The target is the probable heavy metal-dependent transcriptional regulator HI_0293 from Haemophilus influenzae.

Target sequence: MNISEAAKLVGLSTKQIRDYEKMGLIKPAVRSLSGYRNYGESDLERLHFIRHSRNVGFSLHQIAQLLALQDNPKRSCREVKVLTAQHIATLNQQIEQLQKMVQKLQHWHDSCQGNDNPECLILNGLNG

Starting minibinder sequence: GSVNMYKSLVKRMKKTYKILKKEHPKFSAEELINLVNDVYADDIEDLYKAMGLSTDDALVDLALSLAVAVLEQLGVPYDRAKIRKVMYEMFVQ

Co-folded model of the target and the binder:
């Protein structure tokens, strides 16, 4: 399967697949005699794993750690659970940051009378 | 310079196209160009950088220019709109 077919099948771009190879997240593709990339089933499974991990918000660094655990036949579920718990904590910190942003905007919004005056509590709050 | 890199790349892409046509005699020009572009993707991106280009549209235009040069020099009929779509899917999407 060539890179364009692999990209369509797994829902990635060809550029993303080439970048993942350059980063070492996937092994260099087997090249045909004429030099184009050729992907087998194990390659597609690894690409699907990367896509799914990105869909749940893992960074590329975290995906490299997950792939190392997947590649280790002596891995334990405890190791994966630790990595996942750290990611959940990171996501909860982001939720808290977003909630603080909403609270600031909501305060300014609720304080604004929505009149025709050029004085604006929302703009004043954004200015500092 | 970059003109010499462009000409050298067209020569190599033509040679590879002919080899791939022989290996895949039932493939369309678009399918063969797709494989040629994968062989030379890094070289195309290197030329893109050497020309001081920086936008996705410029990369697509460069890839299209190289593909059209190959197909025209070989006398292969092609659909320009189909080739452009292949370039966009390979280098941007």
């Amino acid at each position: 399967m060539n890179i364009s077919e692999a990209a369509k099948l797994v829902g990635l771009s060809t550029k993303q697949i080439r970048d993942y190879e350059k980063m070492g997240l996937i092994k260099p593709a087997v090249r045909s005699l004429s030099g184009y990339r050729n992907y087998g089933e194990s390659d597609l499974e690894r690409l699907h794993f990367i896509r799914h991990s990105r869909n749940v918000g893992f960074s590329l660094h975290q995906i490299a750690q997950l792939l190392a655990l997947q590649d280790n036949p002596k891995r334990s579920c405890r190791e994966v659970k630790v990595l996942t718990a750290q990611h959940i904590a990171t996501l909860n910190q982001q939720i808290e940051q977003l909630q603080k942003m909403v609270q600031k905007l909501q305060h300014w919004h609720d304080s604004c009378q929505g009149n025709d005056n050029p004085e604006c509590l929302i703009l004043n709050g954004l200015n500092g | 310079g970059s003109v010499n890199m462009y000409k050298s790349l067209v020569k190599r892409m033509k040679k590879t196209y002919k080899i791939l046509k022989k290996e895949h005699p039932k493939f369309s020009a678009e399918e063969l160009i797709n494989l040629v572009n994968d062989v030379y993707a890094d070289d195309i991106e290197d030329l893109y950088k050497a020309m001081g280009l920086s936008t996705d549209d410029a990369l697509v235009d460069l890839a299209l220019s190289l593909a059209v040069a190959v197909l025209e020099q070989l006398g292969v009929p092609y659909d320009r709109a189909k080739i452009r779509k292949v370039m966009y899917e390979m280098f941007v999407q």

All structures and binding effects described here are computed predictions, not measurements.

The first variant, L35N, alters a binder helix 2 leucine that rests against target N2 and Y36. The swap is predicted to be strongly destabilizing for binding, so the starting design remains the baseline. No reliable pose emerges, possibly because polar asparagine cannot replace leucine's nonpolar contact with the tyrosine ring.

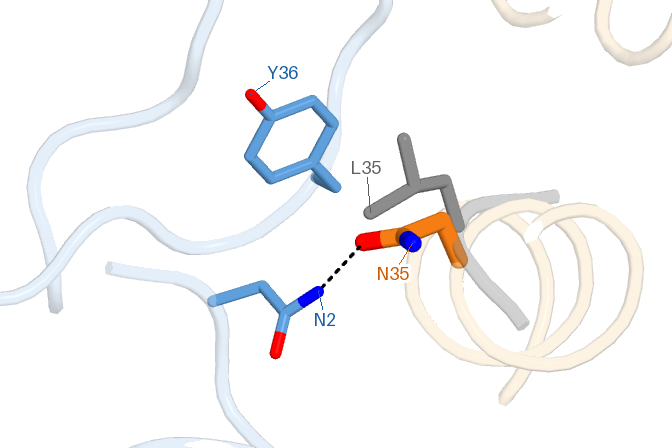
L35N is shown with target N2 and Y36, with the old side chain gray, the new one orange and target residues blue. Dashes in these pictures mark polar contacts in a single prediction; the discussion ignores those that don't recur across predictions.

D38W replaces a helix 2 aspartate that contacts target I3, Y36 and R37, forming both a salt bridge with R37 and a hydrogen bond to its backbone. Predicted affinity is far lower, and the swap is dropped. The binder cannot be placed with confidence, plausibly because tryptophan removes the charge and adds considerable bulk.

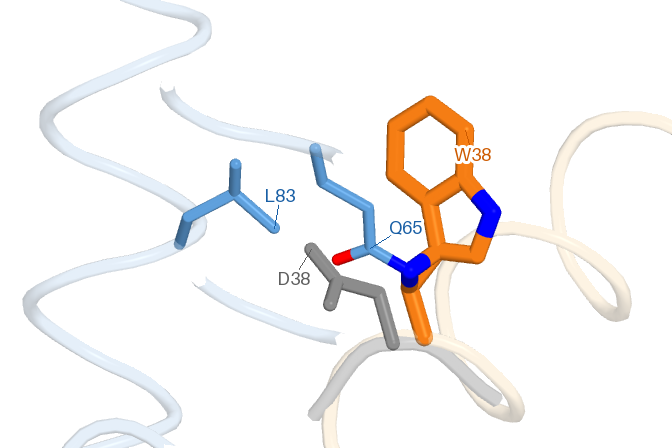
D38W is shown with target Q65 and L83, with the old binder overlaid on the new pose.

L20I changes a helix 1 leucine lying against target S34 and Y36. With this swap, binding is likely to be better, and the variant becomes the baseline. Isoleucine keeps both contacts, while binder E23 gains a hydrogen bond to target S34. Branching nearer the backbone may subtly adjust how the helix meets this target loop.

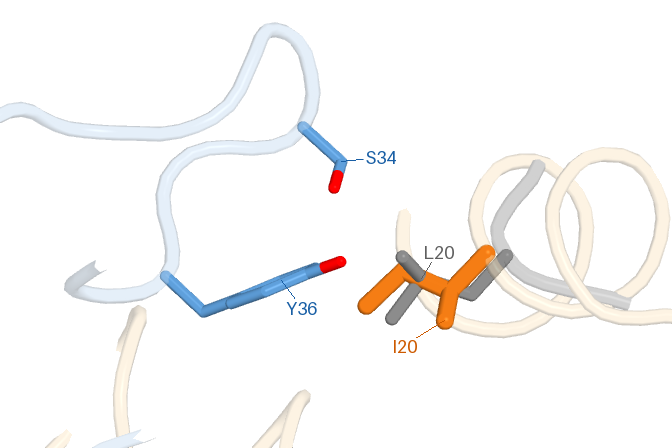
L20I is shown with target S34 and Y36.

I19L alters the neighboring isoleucine, which only grazes target S34. The computed effect on binding is neutral, and the baseline stands. Leucine sits more closely against S34, but binder I20 loses contact with target Y36, so the two changes may cancel.

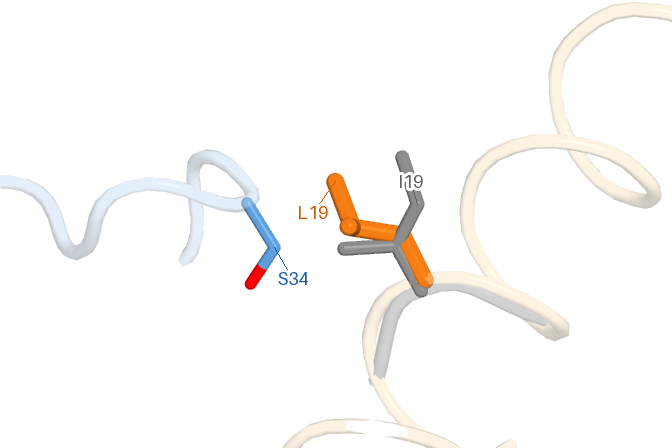
I19L is shown with target S34.

E23F replaces the helix 1 glutamate that hydrogen-bonds to target S34. Modelled affinity falls far below the baseline, and glutamate stays. No dependable pose is found. Phenylalanine cannot form that bond, though a large nonpolar ring at a polar site could be the greater problem.

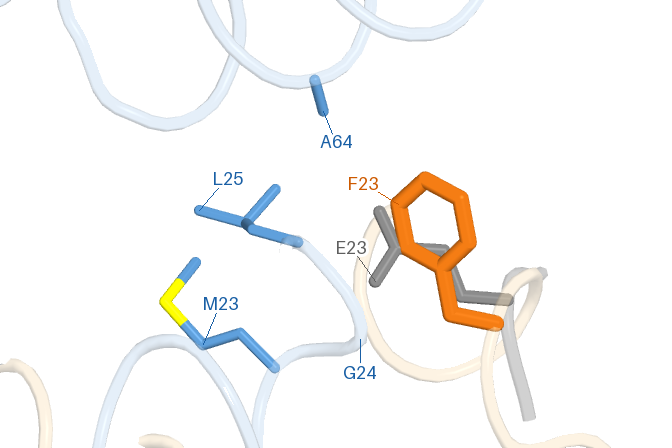
E23F is shown with target M23, G24, L25 and A64, with the old binder overlaid on the new pose.

N37H changes a binder helix 2 asparagine that has no consistent target contact. If it is made, binding is likely to be slightly better, and the swap joins the baseline. Histidine makes no lasting contact either, so the contacts do not explain this small gain.

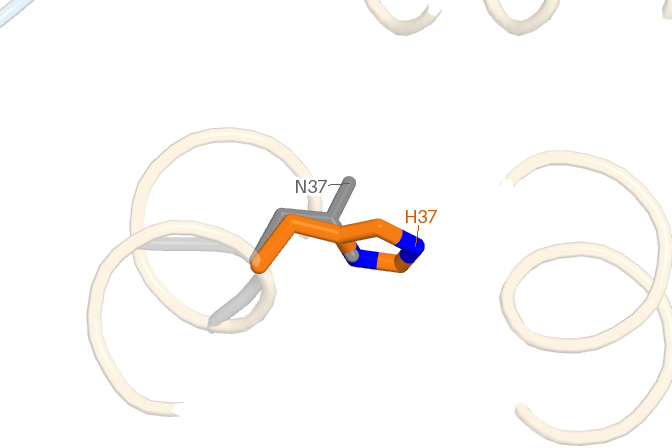
N37H is shown with no target residue near enough to draw.

L35F returns to the leucine beside target N2 and Y36. The prediction is destabilizing for binding, and leucine is retained. Phenylalanine keeps both contacts, and new polar links join binder N34 to target N2 and binder D38 and D42 to target R37. However, binder I20 and H24 lose their interactions with target Y36, and binder E23 loses its bond to target S34. The larger ring may push helix 1 away from this loop.

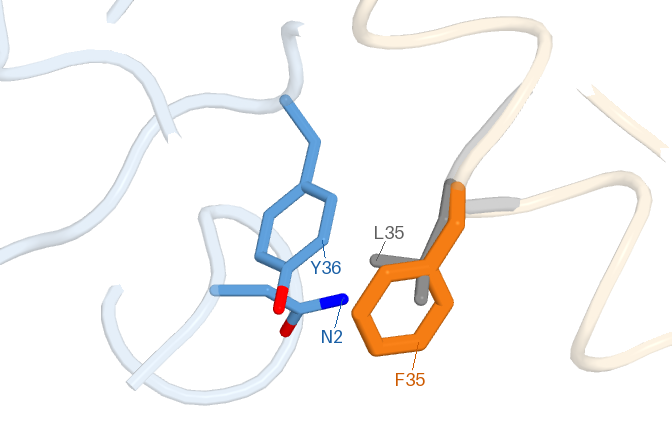
L35F is shown with target N2 and Y36.

The next variant combines T16V, V39S and V92E. Binder T16 in helix 1 skims target S34, V39 in helix 2 lies against target G35 and Y36, and V92 in the tail brushes target K15. Predicted affinity is similar, and none of the swaps is kept. Binder V16 and E92 remain marginal, while S39 touches target G35 and hydrogen-bonds to the backbone of target S34 and Y36. Binder F91 and Q93 gain contacts with target R18 and K15, respectively. These gains may offset the lost hydrogen bonds of binder E23 and H24 and the lost salt bridge from binder D42 to target K22.

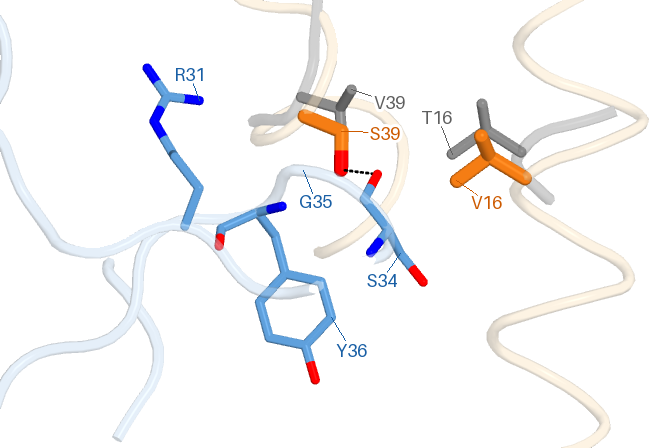
V39S and T16V are shown with target R31, S34, G35 and Y36.

M90D replaces a helix 4 methionine whose backbone hydrogen-bonds to target T14 and R18. With aspartate here, binding is likely to be poorer, and the baseline holds. The new residue bonds to target S4 and, through its backbone, to T14 and K15. Binder D38 and D42 gain salt bridges to target R18 and R37, respectively, but binder E89 loses its backbone bond to target T14. Binder E45 also loses its bridge to R18 and sits near target D19, where repulsion between like charges may contribute to the decline.

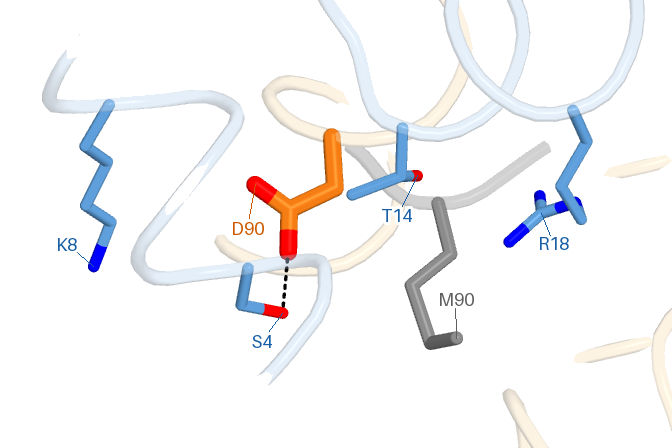
M90D is shown with target S4, K8, T14 and R18.

D57N, M87S and Q93N are made together. Binder D57 in helix 3 and M87 in helix 4 lack persistent target contacts, while the terminal Q93 bonds through its backbone to target S13. The set is predicted to be stabilizing for binding, and all three enter the baseline. Binder N57 and S87 still make no regular contact, N93 hydrogen-bonds to target S13 and rests on target K15, and binder M90 now reaches target I3. A better-seated C-terminal end could explain the gain, but no single swap can be credited.

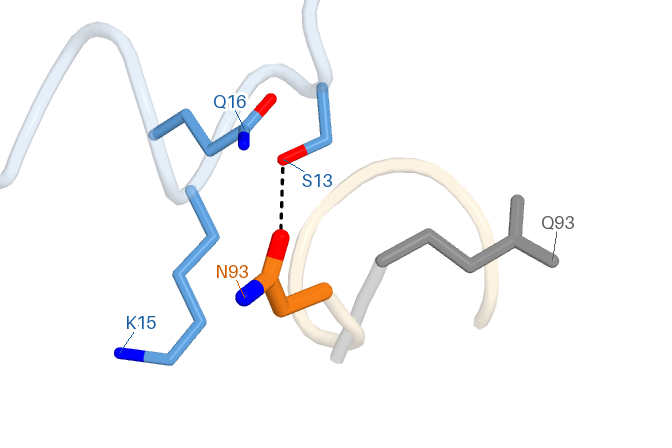
Q93N is shown with target S13, K15 and Q16.

A41S adds a hydroxyl to a helix 2 alanine that touches target R18. Expected affinity is similar to the baseline, which keeps alanine. Serine preserves the contact without adding a hydrogen bond, suggesting that either small side chain fits.

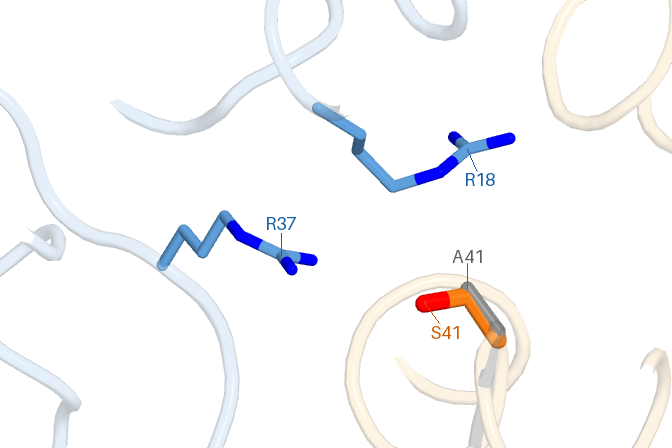
A41S is shown with target R18 and R37.

I20L restores the original leucine where isoleucine meets target S34 and Y36. If this reversal is made, binding is likely to be comparable, so isoleucine stays. Leucine holds both contacts and binder N93 gains a backbone bond to target S13, while binder E23 and H24 lose their bonds to target S34 and Y36. Isoleucine's earlier advantage may therefore depend on the surrounding sequence, and those two bonds appear dispensable.

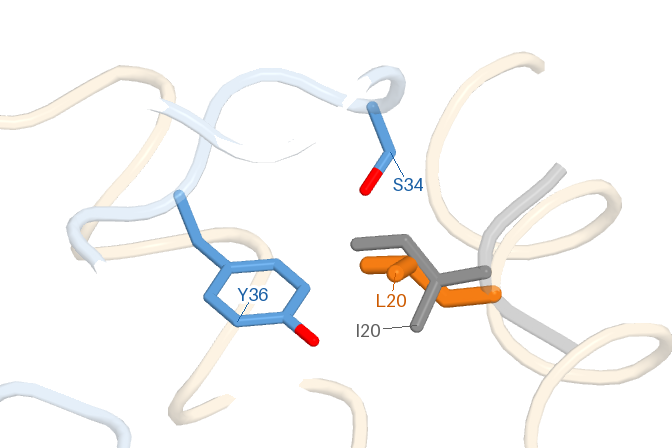
I20L is shown with target S34 and Y36.

D38Q puts an amide in place of the aspartate that lies against target I3 and Y36 and pairs with target R37. The computed effect is strongly destabilizing for binding, and the swap is discarded. No trustworthy pose results. Since glutamine fares like the much bulkier tryptophan, this site probably needs aspartate's charge, its short reach or both.

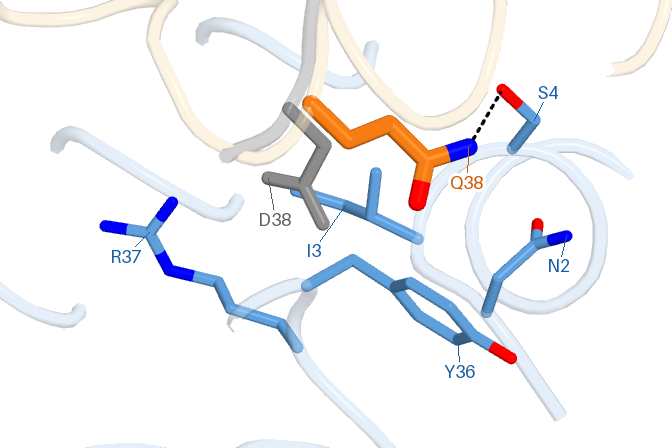
D38Q is shown with target N2, I3, S4, Y36 and R37.

I19N introduces a polar group at the helix 1 position that grazes target S34. Predicted affinity is similar, leaving the baseline unchanged. Asparagine makes the same glancing contact, which together with I19L suggests a tolerant position at the rim of the interface.

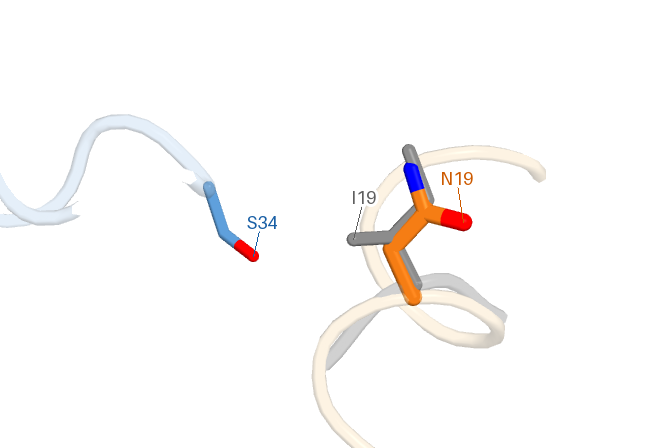
I19N is shown with target S34.

Another variant combines I20W, D38Y and N93Q. In the baseline, I20 meets target S34 and Y36, D38 engages target I3, Y36 and R37, and N93 contacts target S13 and K15. With these swaps, binding is likely to be far poorer, and none is adopted. The binder's placement becomes uncertain. Losing D38 is a plausible cause given the single swaps there, although the three effects cannot be separated.

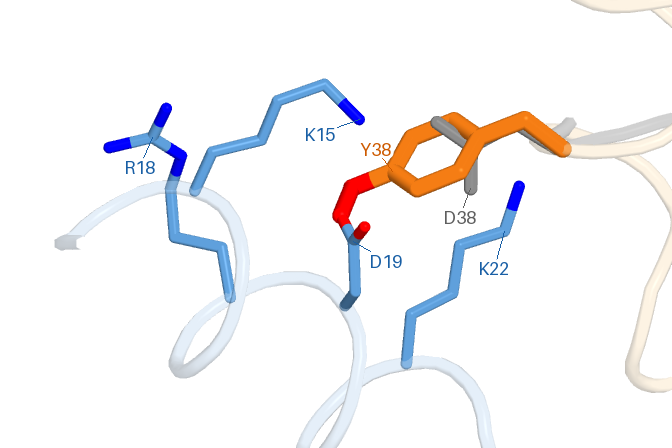
D38Y is shown with target K15, R18, D19 and K22, with the old binder overlaid on the new pose.

The best design carries L20I, N37H, D57N, M87S and Q93N. It is predicted to bind far better than the starting design, with a confidently modelled interface.

Final sequence: GSVNMYKSLVKRMKKTYKIIKKEHPKFSAEELINLVHDVYADDIEDLYKAMGLSTDNALVDLALSLAVAVLEQLGVPYDRAKIRKVSYEMFVN

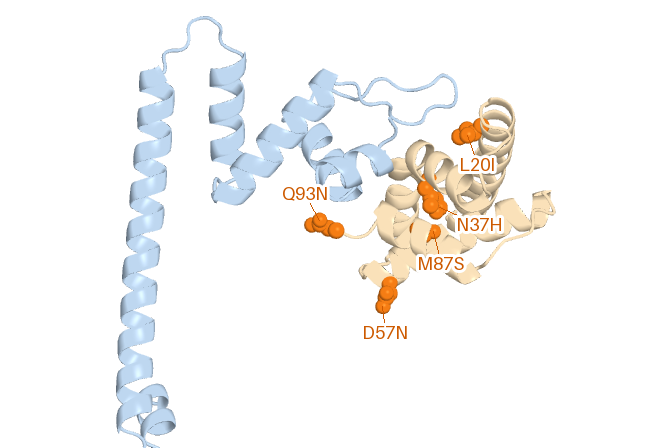
The final complex is shown with the target pale blue, the binder pale orange and side chains that differ from the start as orange spheres.

The predictions favor a binder that grips the target loop from S34 to R37, with aspartate at binder position 38 pairing with target R37 and medium-sized aliphatic side chains, L35 and isoleucine or leucine at 20, against target Y36. Further along helix 2, a small residue at 41 accommodates target R18, while acidic D42 and E45 complement the basic patch of target R18 and K22. Near target I3 and S13 to K15, the favored binder has M90 and N93, the latter supported only in combination with N57 and S87. Histidine at binder position 37 offers a slight, unexplained predicted benefit, and position 19 appears permissive. The predictions argue against replacing binder D38, or placing asparagine or phenylalanine at 35, phenylalanine at 23 or aspartate at 90, even where a swap adds polar contacts.